Researcher: The target is a DUF4325 domain-containing protein from Hymenobacteraceae.

Target sequence: MDARTIKLMDCVTGTSTNTEGLALSLVLLTELKDGNVVKLSLDGCTPMSSSFLNSSFGEVVEEVGMDVIKNQLRLVDYKPSEAKQIKDYLALVSSLVK

Starting binder: MKINIDEVYEKFGGSFEDVLDFLMKKFKELEREADKKFKDEEGSKKAKIIFRQIKIAYKKMEEAKKEDLSEEKKKSILYQLFQLYHYLAEILEQ

Folding the sequences together gives this model.
Amino acid sequence: MDARTIKLMDCVTGTSTNTEGLALSLVLLTELKDGNVVKLSLDGCTPMSSSFLNSSFGEVVEEVGMDVIKNQLRLVDYKPSEAKQIKDYLALVSSLVK
Amino acid sequence: MKINIDEVYEKFGGSFEDVLDFLMKKFKELEREADKKFKDEEGSKKAKIIFRQIKIAYKKMEEAKKEDLSEEKKKSILYQLFQLYHYLAEILEQ
């Protein structure tokens, strides 16, 4: 297992569209499926739309499940509101995927 | 941009490998364009995004060639790759 810091805003130009979320999901899935731990930095993160969340974190949880996310995805450099938004989103989506 | 995967498949005779080969060519063209544009490192954030995503696309296409995929997964992968290509092409033109 290898830990890797990835800055969200180095992967996408913004956080408002479905396509932007897709680009983030592809980066995350590549690392998570390889068994790597990802420290996802939210430094400089712009407000995340629901479209962005659906195509990014929604796609990730659908593909690898919450166990992988809990063990391998760590948020760093975040505002409390950003962490809450992502955690609330994941809780909602994981309850629907069951 | 909306992408109709059924129309794309029809152009390539329903061949997943042929569509992937087309996408590989498109991403290679995009990489060459990006190499030219960012030679002097103008827009270094854009360059970082584009080159990172191109590497991811290559890896995803290599994996897709080797995996035994359902038709649903094949269409999803092609849709994702076409969406990614257009996104990066737009960034490159800005």
């Amino acid at each position: 297992m290898d830990a890797r810091t990835i800055k969200l805003m180095d992967c996408v130009t913004g956080t408002s569209t479905n396509t932007e979320g897709l680009a983030l999901s592809l980066v995350l899935l590549t690392e998570l499926k390889d068994g790597n731990v990802v420290k996802l930095s939210l430094d400089g993160c712009t407000p995340m739309s629901s479209s962005f969340l659906n195509s990014s974190f929604g796609e990730v949880v659908e593909e690898v499940g919450m166990d992988v996310i809990k063990n391998q995805l760590r948020l760093v450099d975040y505002k409390p509101s950003e962490a809450k938004q992502i955690k609330d989103y994941l809780a909602l989506v994981s309850s629907l995927v069951k | 941009m909306k992408i109709n995967i059924d129309e794309v498949y029809e152009k390539f005779g329903g061949s997943f490998e042929d569509v992937l080969d087309f996408l590989m060519k498109k991403f290679k063209e995009l990489e060459r364009e990006a190499d030219k544009k960012f030679k002097d490192e103008e827009g270094s954030k854009k360059a970082k995004i584009i080159f990172r995503q191109i590497k991811i696309a290559y890896k995803k296409m290599e994996e897709a060639k080797k995996e035994d995929l359902s038709e649903e997964k094949k269409k999803s992968i092609l849709y994702q790759l076409f969406q990614l290509y257009h996104y990066l092409a737009e960034i490159l033109e800005q």

All structures and outcomes here are computed predictions, not laboratory measurements.

Were the binder to carry I49V and K60I, how would it fare?

Modeller: Likely far worse than the starting design. In the binder's third helix, I49 rests against target C11, V12 and T13, and K60 against target L26. With both replaced, the binder has no reliable placement, and this round cannot show which substitution is responsible.

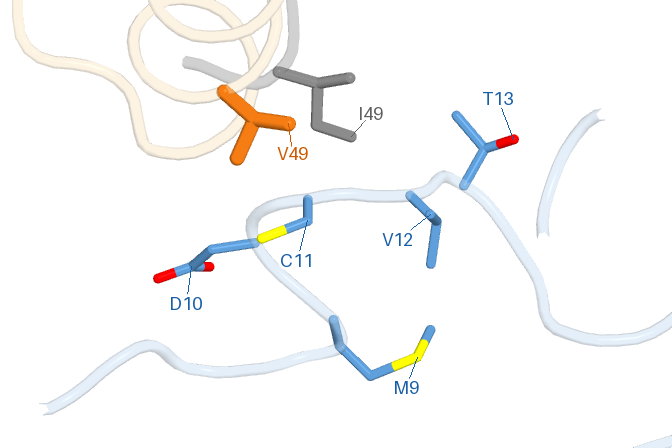
I49V laid onto the earlier pose near target C11, V12 and T13, with the old side chain gray, the new one orange and target residues blue. These views use one predicted model apiece and draw its polar contacts as dashes; the description keeps to bonds found in a majority of the models.

Researcher: Any binding penalty from I91L?

Modeller: Yes, a large predicted penalty. I91, in the binder's fourth helix, leans on target loop residue T13. Leucine is equally hydrophobic but branches farther from the backbone, and the complex becomes uncertain, so shape may matter here.

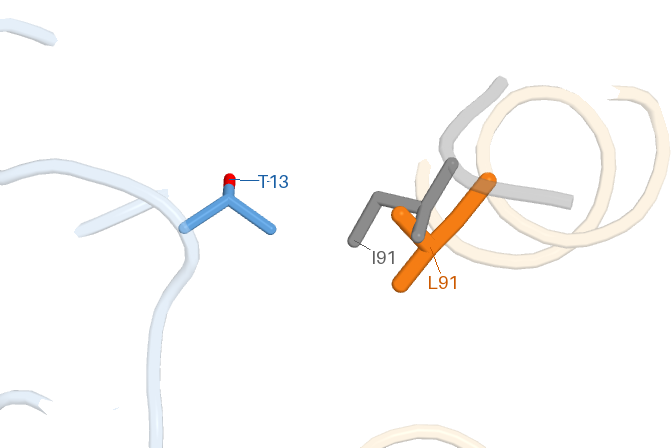
I91L beside target T13.

Researcher: Claim: the K48Y variant and the starting design bind about equally. True or false?

Modeller: False; the variant is predicted to bind far worse. Binder K48 only grazes target D10, yet tyrosine leaves no dependable arrangement. Lost charge or added bulk could matter, but so faint a contact doesn't explain the drop.

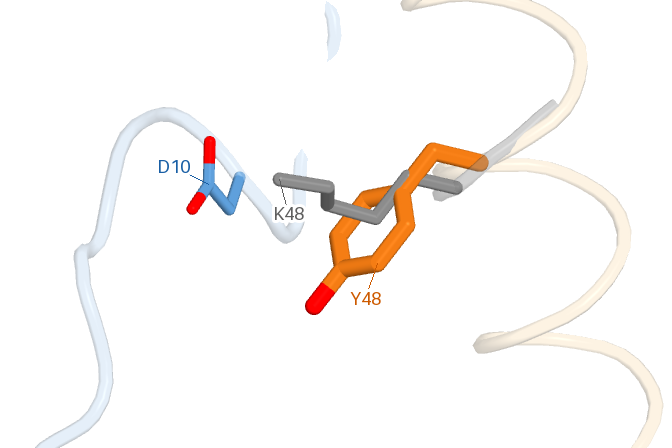
K48Y beside target D10.

Researcher: How does I56M change affinity?

Modeller: It is predicted to lower it. Both side chains nestle against L26, V27 and T30 on a target helix. Binder K45 and Q83 gain hydrogen bonds, but binder K60 comes near the like-charged target K33. Flexible methionine may also suit this patch less well than isoleucine.

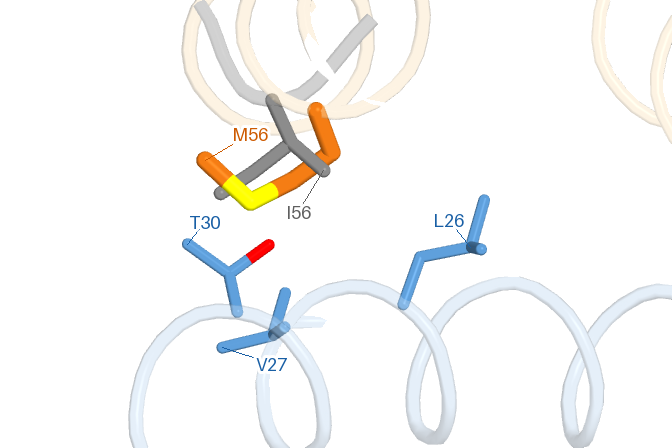
I56M with target L26, V27 and T30.

Researcher: True or false: R52H with Y87F would favor binding.

Modeller: False; the pair is expected to disfavor it strongly. Binder R52 lies against target C11 and V27. Binder Y87 covers target T19, E20 and A23 and hydrogen-bonds to T13, including its backbone. Histidine is shorter than arginine, and phenylalanine lacks tyrosine's hydroxyl. Either change might explain why no convincing complex emerges.

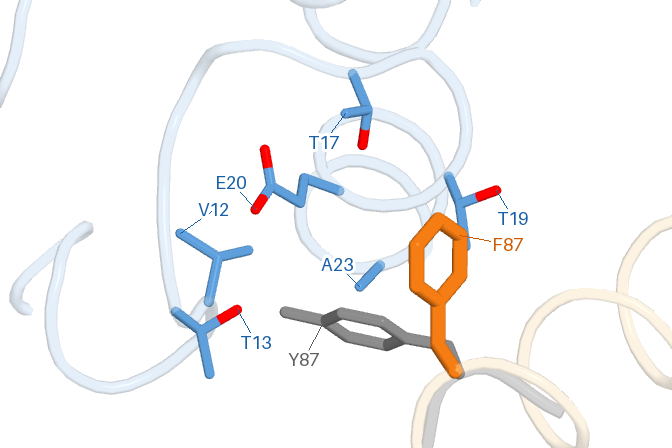
Y87F laid onto the earlier pose near target T13, T19, E20 and A23.

Researcher: How would the binder fare with K45Q?

Modeller: Likely better than the starting design, so it is carried forward. Binder K45 only brushes target M9 and V12, whereas glutamine hydrogen-bonds to the M9 backbone. Its amide can donate and accept hydrogen bonds, which plausibly suits exposed backbone.

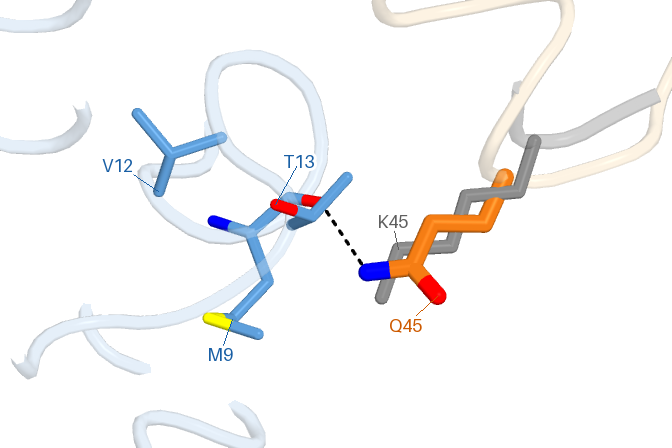
K45Q with target M9, V12 and T13.

Researcher: Does K59Y carry a binding penalty?

Modeller: Yes, a large one is predicted against the best design so far. Binder K59 touches target T30 and forms a salt bridge with D34. Tyrosine keeps the T30 contact but offers D34 only a hydrogen bond, suggesting that the positive charge matters.

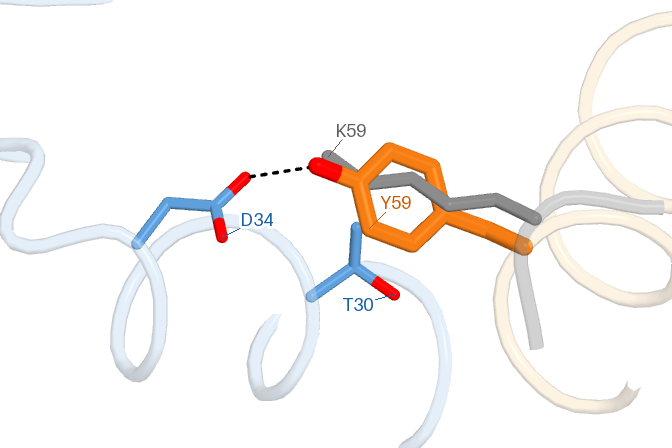
K59Y with target T30 and D34.

Researcher: Claim: a variant with I49L and L84N binds about as well as the best design so far.

Modeller: False; predicted binding is far worse. Binder I49 now fits along target D10 through T13, while binder L84 skims A23 and L26. Leucine reshapes the first contact and asparagine puts a polar group by a hydrophobic patch. The binder's position becomes unclear, and either could be the cause.

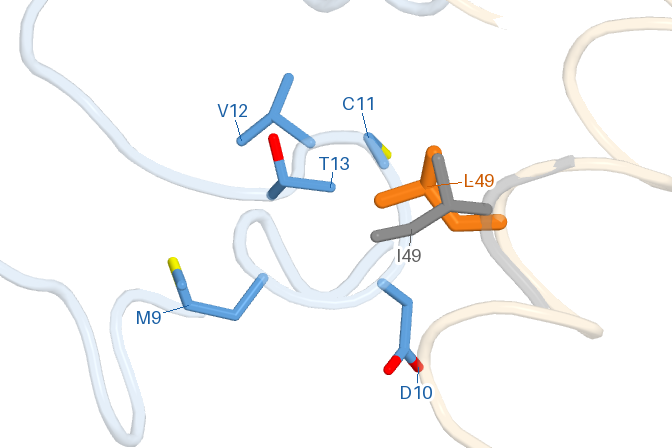
I49L laid onto the earlier pose near target D10 through T13.

Researcher: What does K60I alone do to affinity?

Modeller: It probably lowers it sharply, leaving no trustworthy model of the complex. Binder K60 lies against target L26, perhaps using its long hydrocarbon stem in a way that stubby isoleucine cannot. This substitution could be enough to explain the first round.

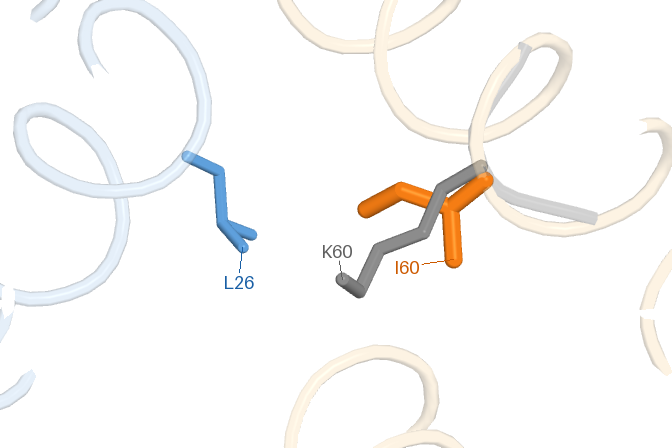
K60I laid onto the earlier pose beside target L26.

Researcher: True or false: R52I with Q53S would favor binding.

Modeller: False; the prediction is much weaker binding, with no settled placement. Binder R52 contacts target C11 and V27, while binder Q53 hydrogen-bonds to the backbones of C11 and A23. Serine is probably too short to bridge them, though its effect cannot be separated from isoleucine's.

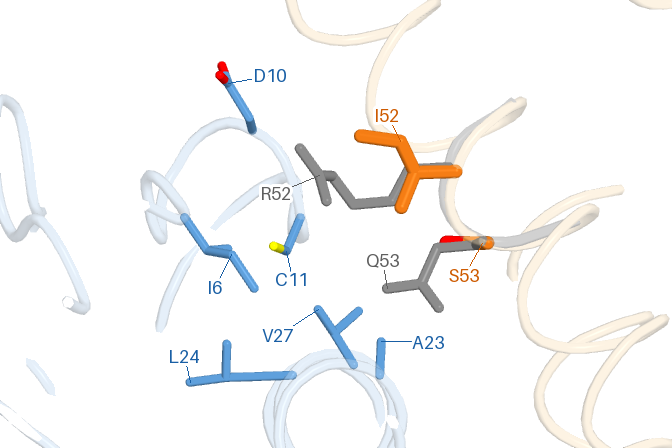
R52I and Q53S laid onto the earlier pose near target C11, A23 and V27.

Researcher: Were the binder to carry Q53R and E63F, how would it fare?

Modeller: Likely far worse than the best design so far. Phenylalanine would remove the repulsion between binder E63 and target D34, but arginine may be unable to reproduce Q53's backbone bonds. The docking is too uncertain to apportion blame.

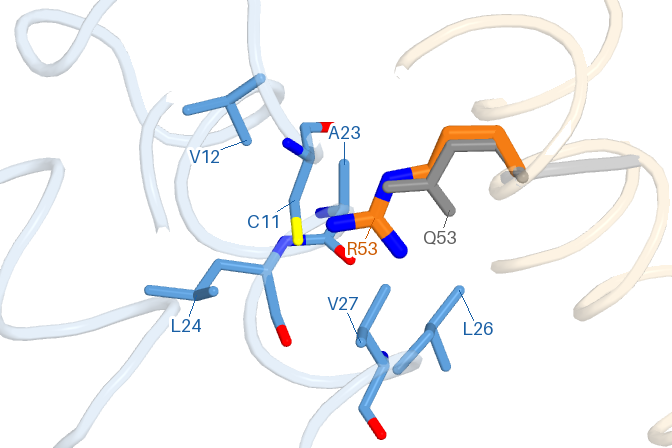
Q53R laid onto the earlier pose near target C11 and A23.

Researcher: Any binding penalty from K59R?

Modeller: None is predicted, and no bonus either, so lysine stays. Arginine preserves both the contact with target T30 and the salt bridge to D34. Alongside the tyrosine result, this points to charge as the requirement.

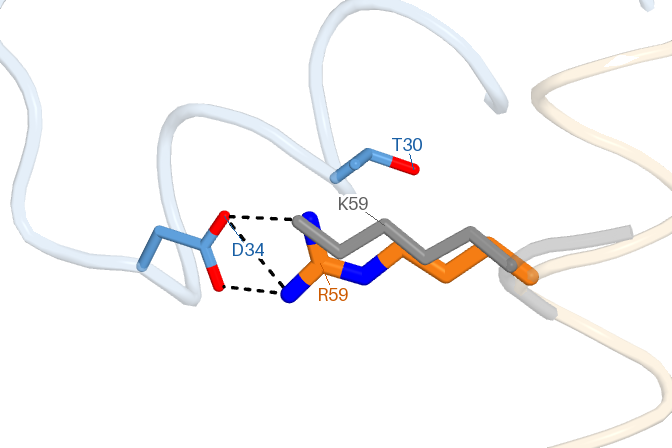
K59R with target T30 and D34.

Researcher: Claim: the Q83I variant and the best design so far bind about equally.

Modeller: True, according to the prediction. Binder Q83 hydrogen-bonds to target T19 and touches L22. Isoleucine gives up that bond but sits against both residues, apparently an even trade. Glutamine is retained.

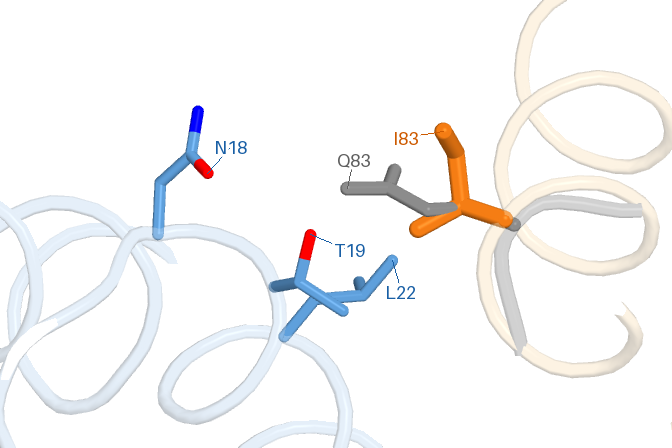
Q83I with target N18, T19 and L22.

Researcher: How does K48Y change affinity now that the binder has Q45?

Modeller: Predicted affinity again falls steeply. Binder K48 still has only a glancing contact with target D10, and tyrosine again leaves the complex unresolved. The contacts offer no clear reason.

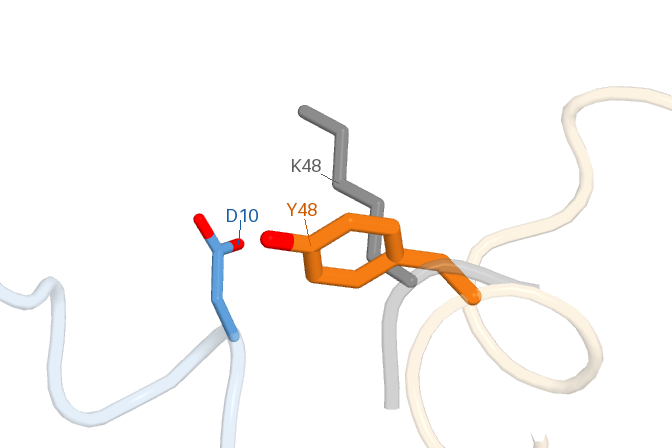
K48Y next to target D10.

Researcher: True or false: K48A with I49M would favor binding.

Modeller: False; they are predicted to disfavor it heavily. Alanine loses touch with target D10, and methionine keeps only C11 of the stretch that I49 covers. Binder R52 and Q53 also lose their hold on C11, and binder I56 leaves T30. The third helix seems to sit less well, through either substitution or both.

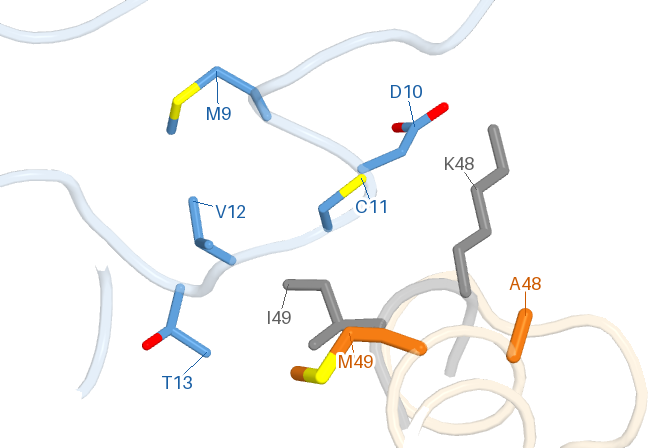
K48A and I49M with target M9 through T13.

Researcher: How would the binder fare with I49V alone?

Modeller: Likely better, and it becomes the best design so far. Valine keeps the contacts with target D10 through T13, and binder Q45 gains a hydrogen bond to the V12 backbone. The smaller side chain may let the helix settle closer. The first round's loss therefore probably owes more to K60I, although that binder also lacked Q45.

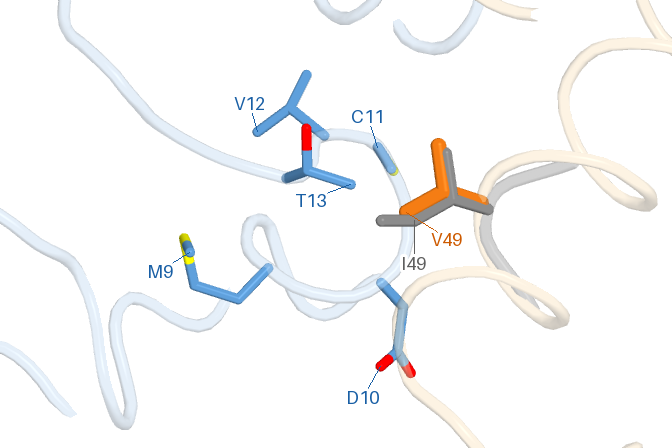
I49V with target M9 through T13.

Researcher: Any binding penalty from S76K with F82I?

Modeller: None; a bonus is predicted, and both are carried forward. Neither fourth-helix position had a lasting target contact, and I82 still has none. K76 forms salt bridges with target E59 and E63. Binder Q80 gains a hydrogen bond to that E59, while binder Q83 loses its bond to T19. Charge pairing is a plausible explanation, but neither substitution is tested alone.

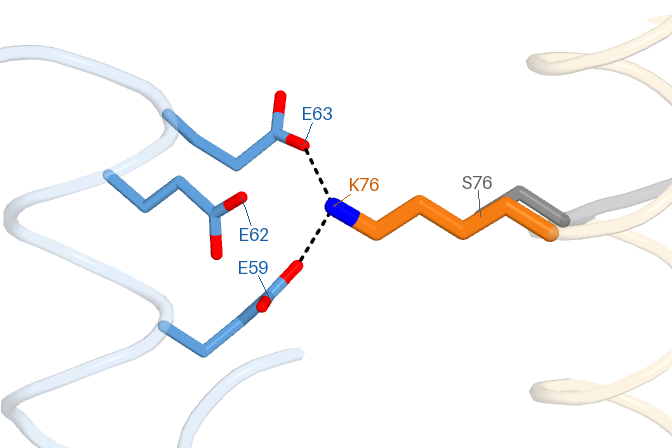
S76K with target E59, E62 and E63.

Researcher: Claim: the K46P variant and the best design so far bind about equally.

Modeller: True; predicted binding is about the same, so lysine stays. Binder K46 just brushes target T13, and proline drops that contact. Proline often disrupts helices, but no cost is apparent here.

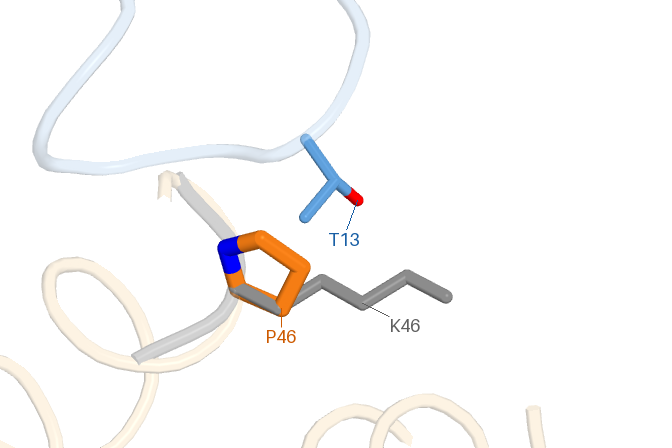
K46P beside target T13.

Researcher: Which design is best overall?

Modeller: The one carrying K45Q, I49V, S76K and F82I. It is predicted to bind far better than the starting design, with a confidently modelled interface.

Final sequence: MKINIDEVYEKFGGSFEDVLDFLMKKFKELEREADKKFKDEEGSQKAKVIFRQIKIAYKKMEEAKKEDLSEEKKKKILYQLIQLYHYLAEILEQ

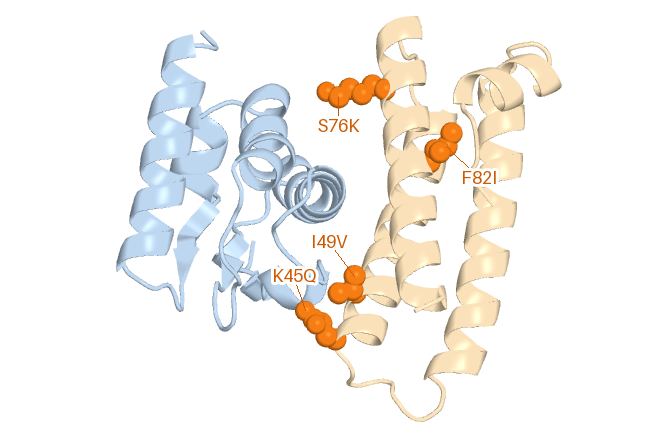
The final complex, with the target pale blue, the binder pale orange and side chains that differ from the start as orange spheres.

Researcher: What does this target want from a binder?

Modeller: The predictions favor a close fit along target M9 through T13: glutamine at binder 45 for backbone hydrogen bonds, compact valine at 49 and isoleucine at 91. Binder R52, Q53 and Y87 link that stretch to the neighboring target helix and appear worth keeping, although they were only changed in pairs. Along the helix, the predictions favor isoleucine at binder 56 against target L26, V27 and T30, and lysine at 60 against L26.

They also favor positive charge facing the target's acidic residues: lysine or arginine at binder 59 for D34, and probably K76 for target E59 and E63, with binder K73 also pairing with that E63. Binder position 83 tolerates isoleucine, and 46 tolerates proline.

The substitutions to avoid, on these predictions, are tyrosine at binder 48 or 59, methionine at 56, isoleucine at 60 and leucine at 91. Leucine and methionine at 49 are also suspect, though each came with another change.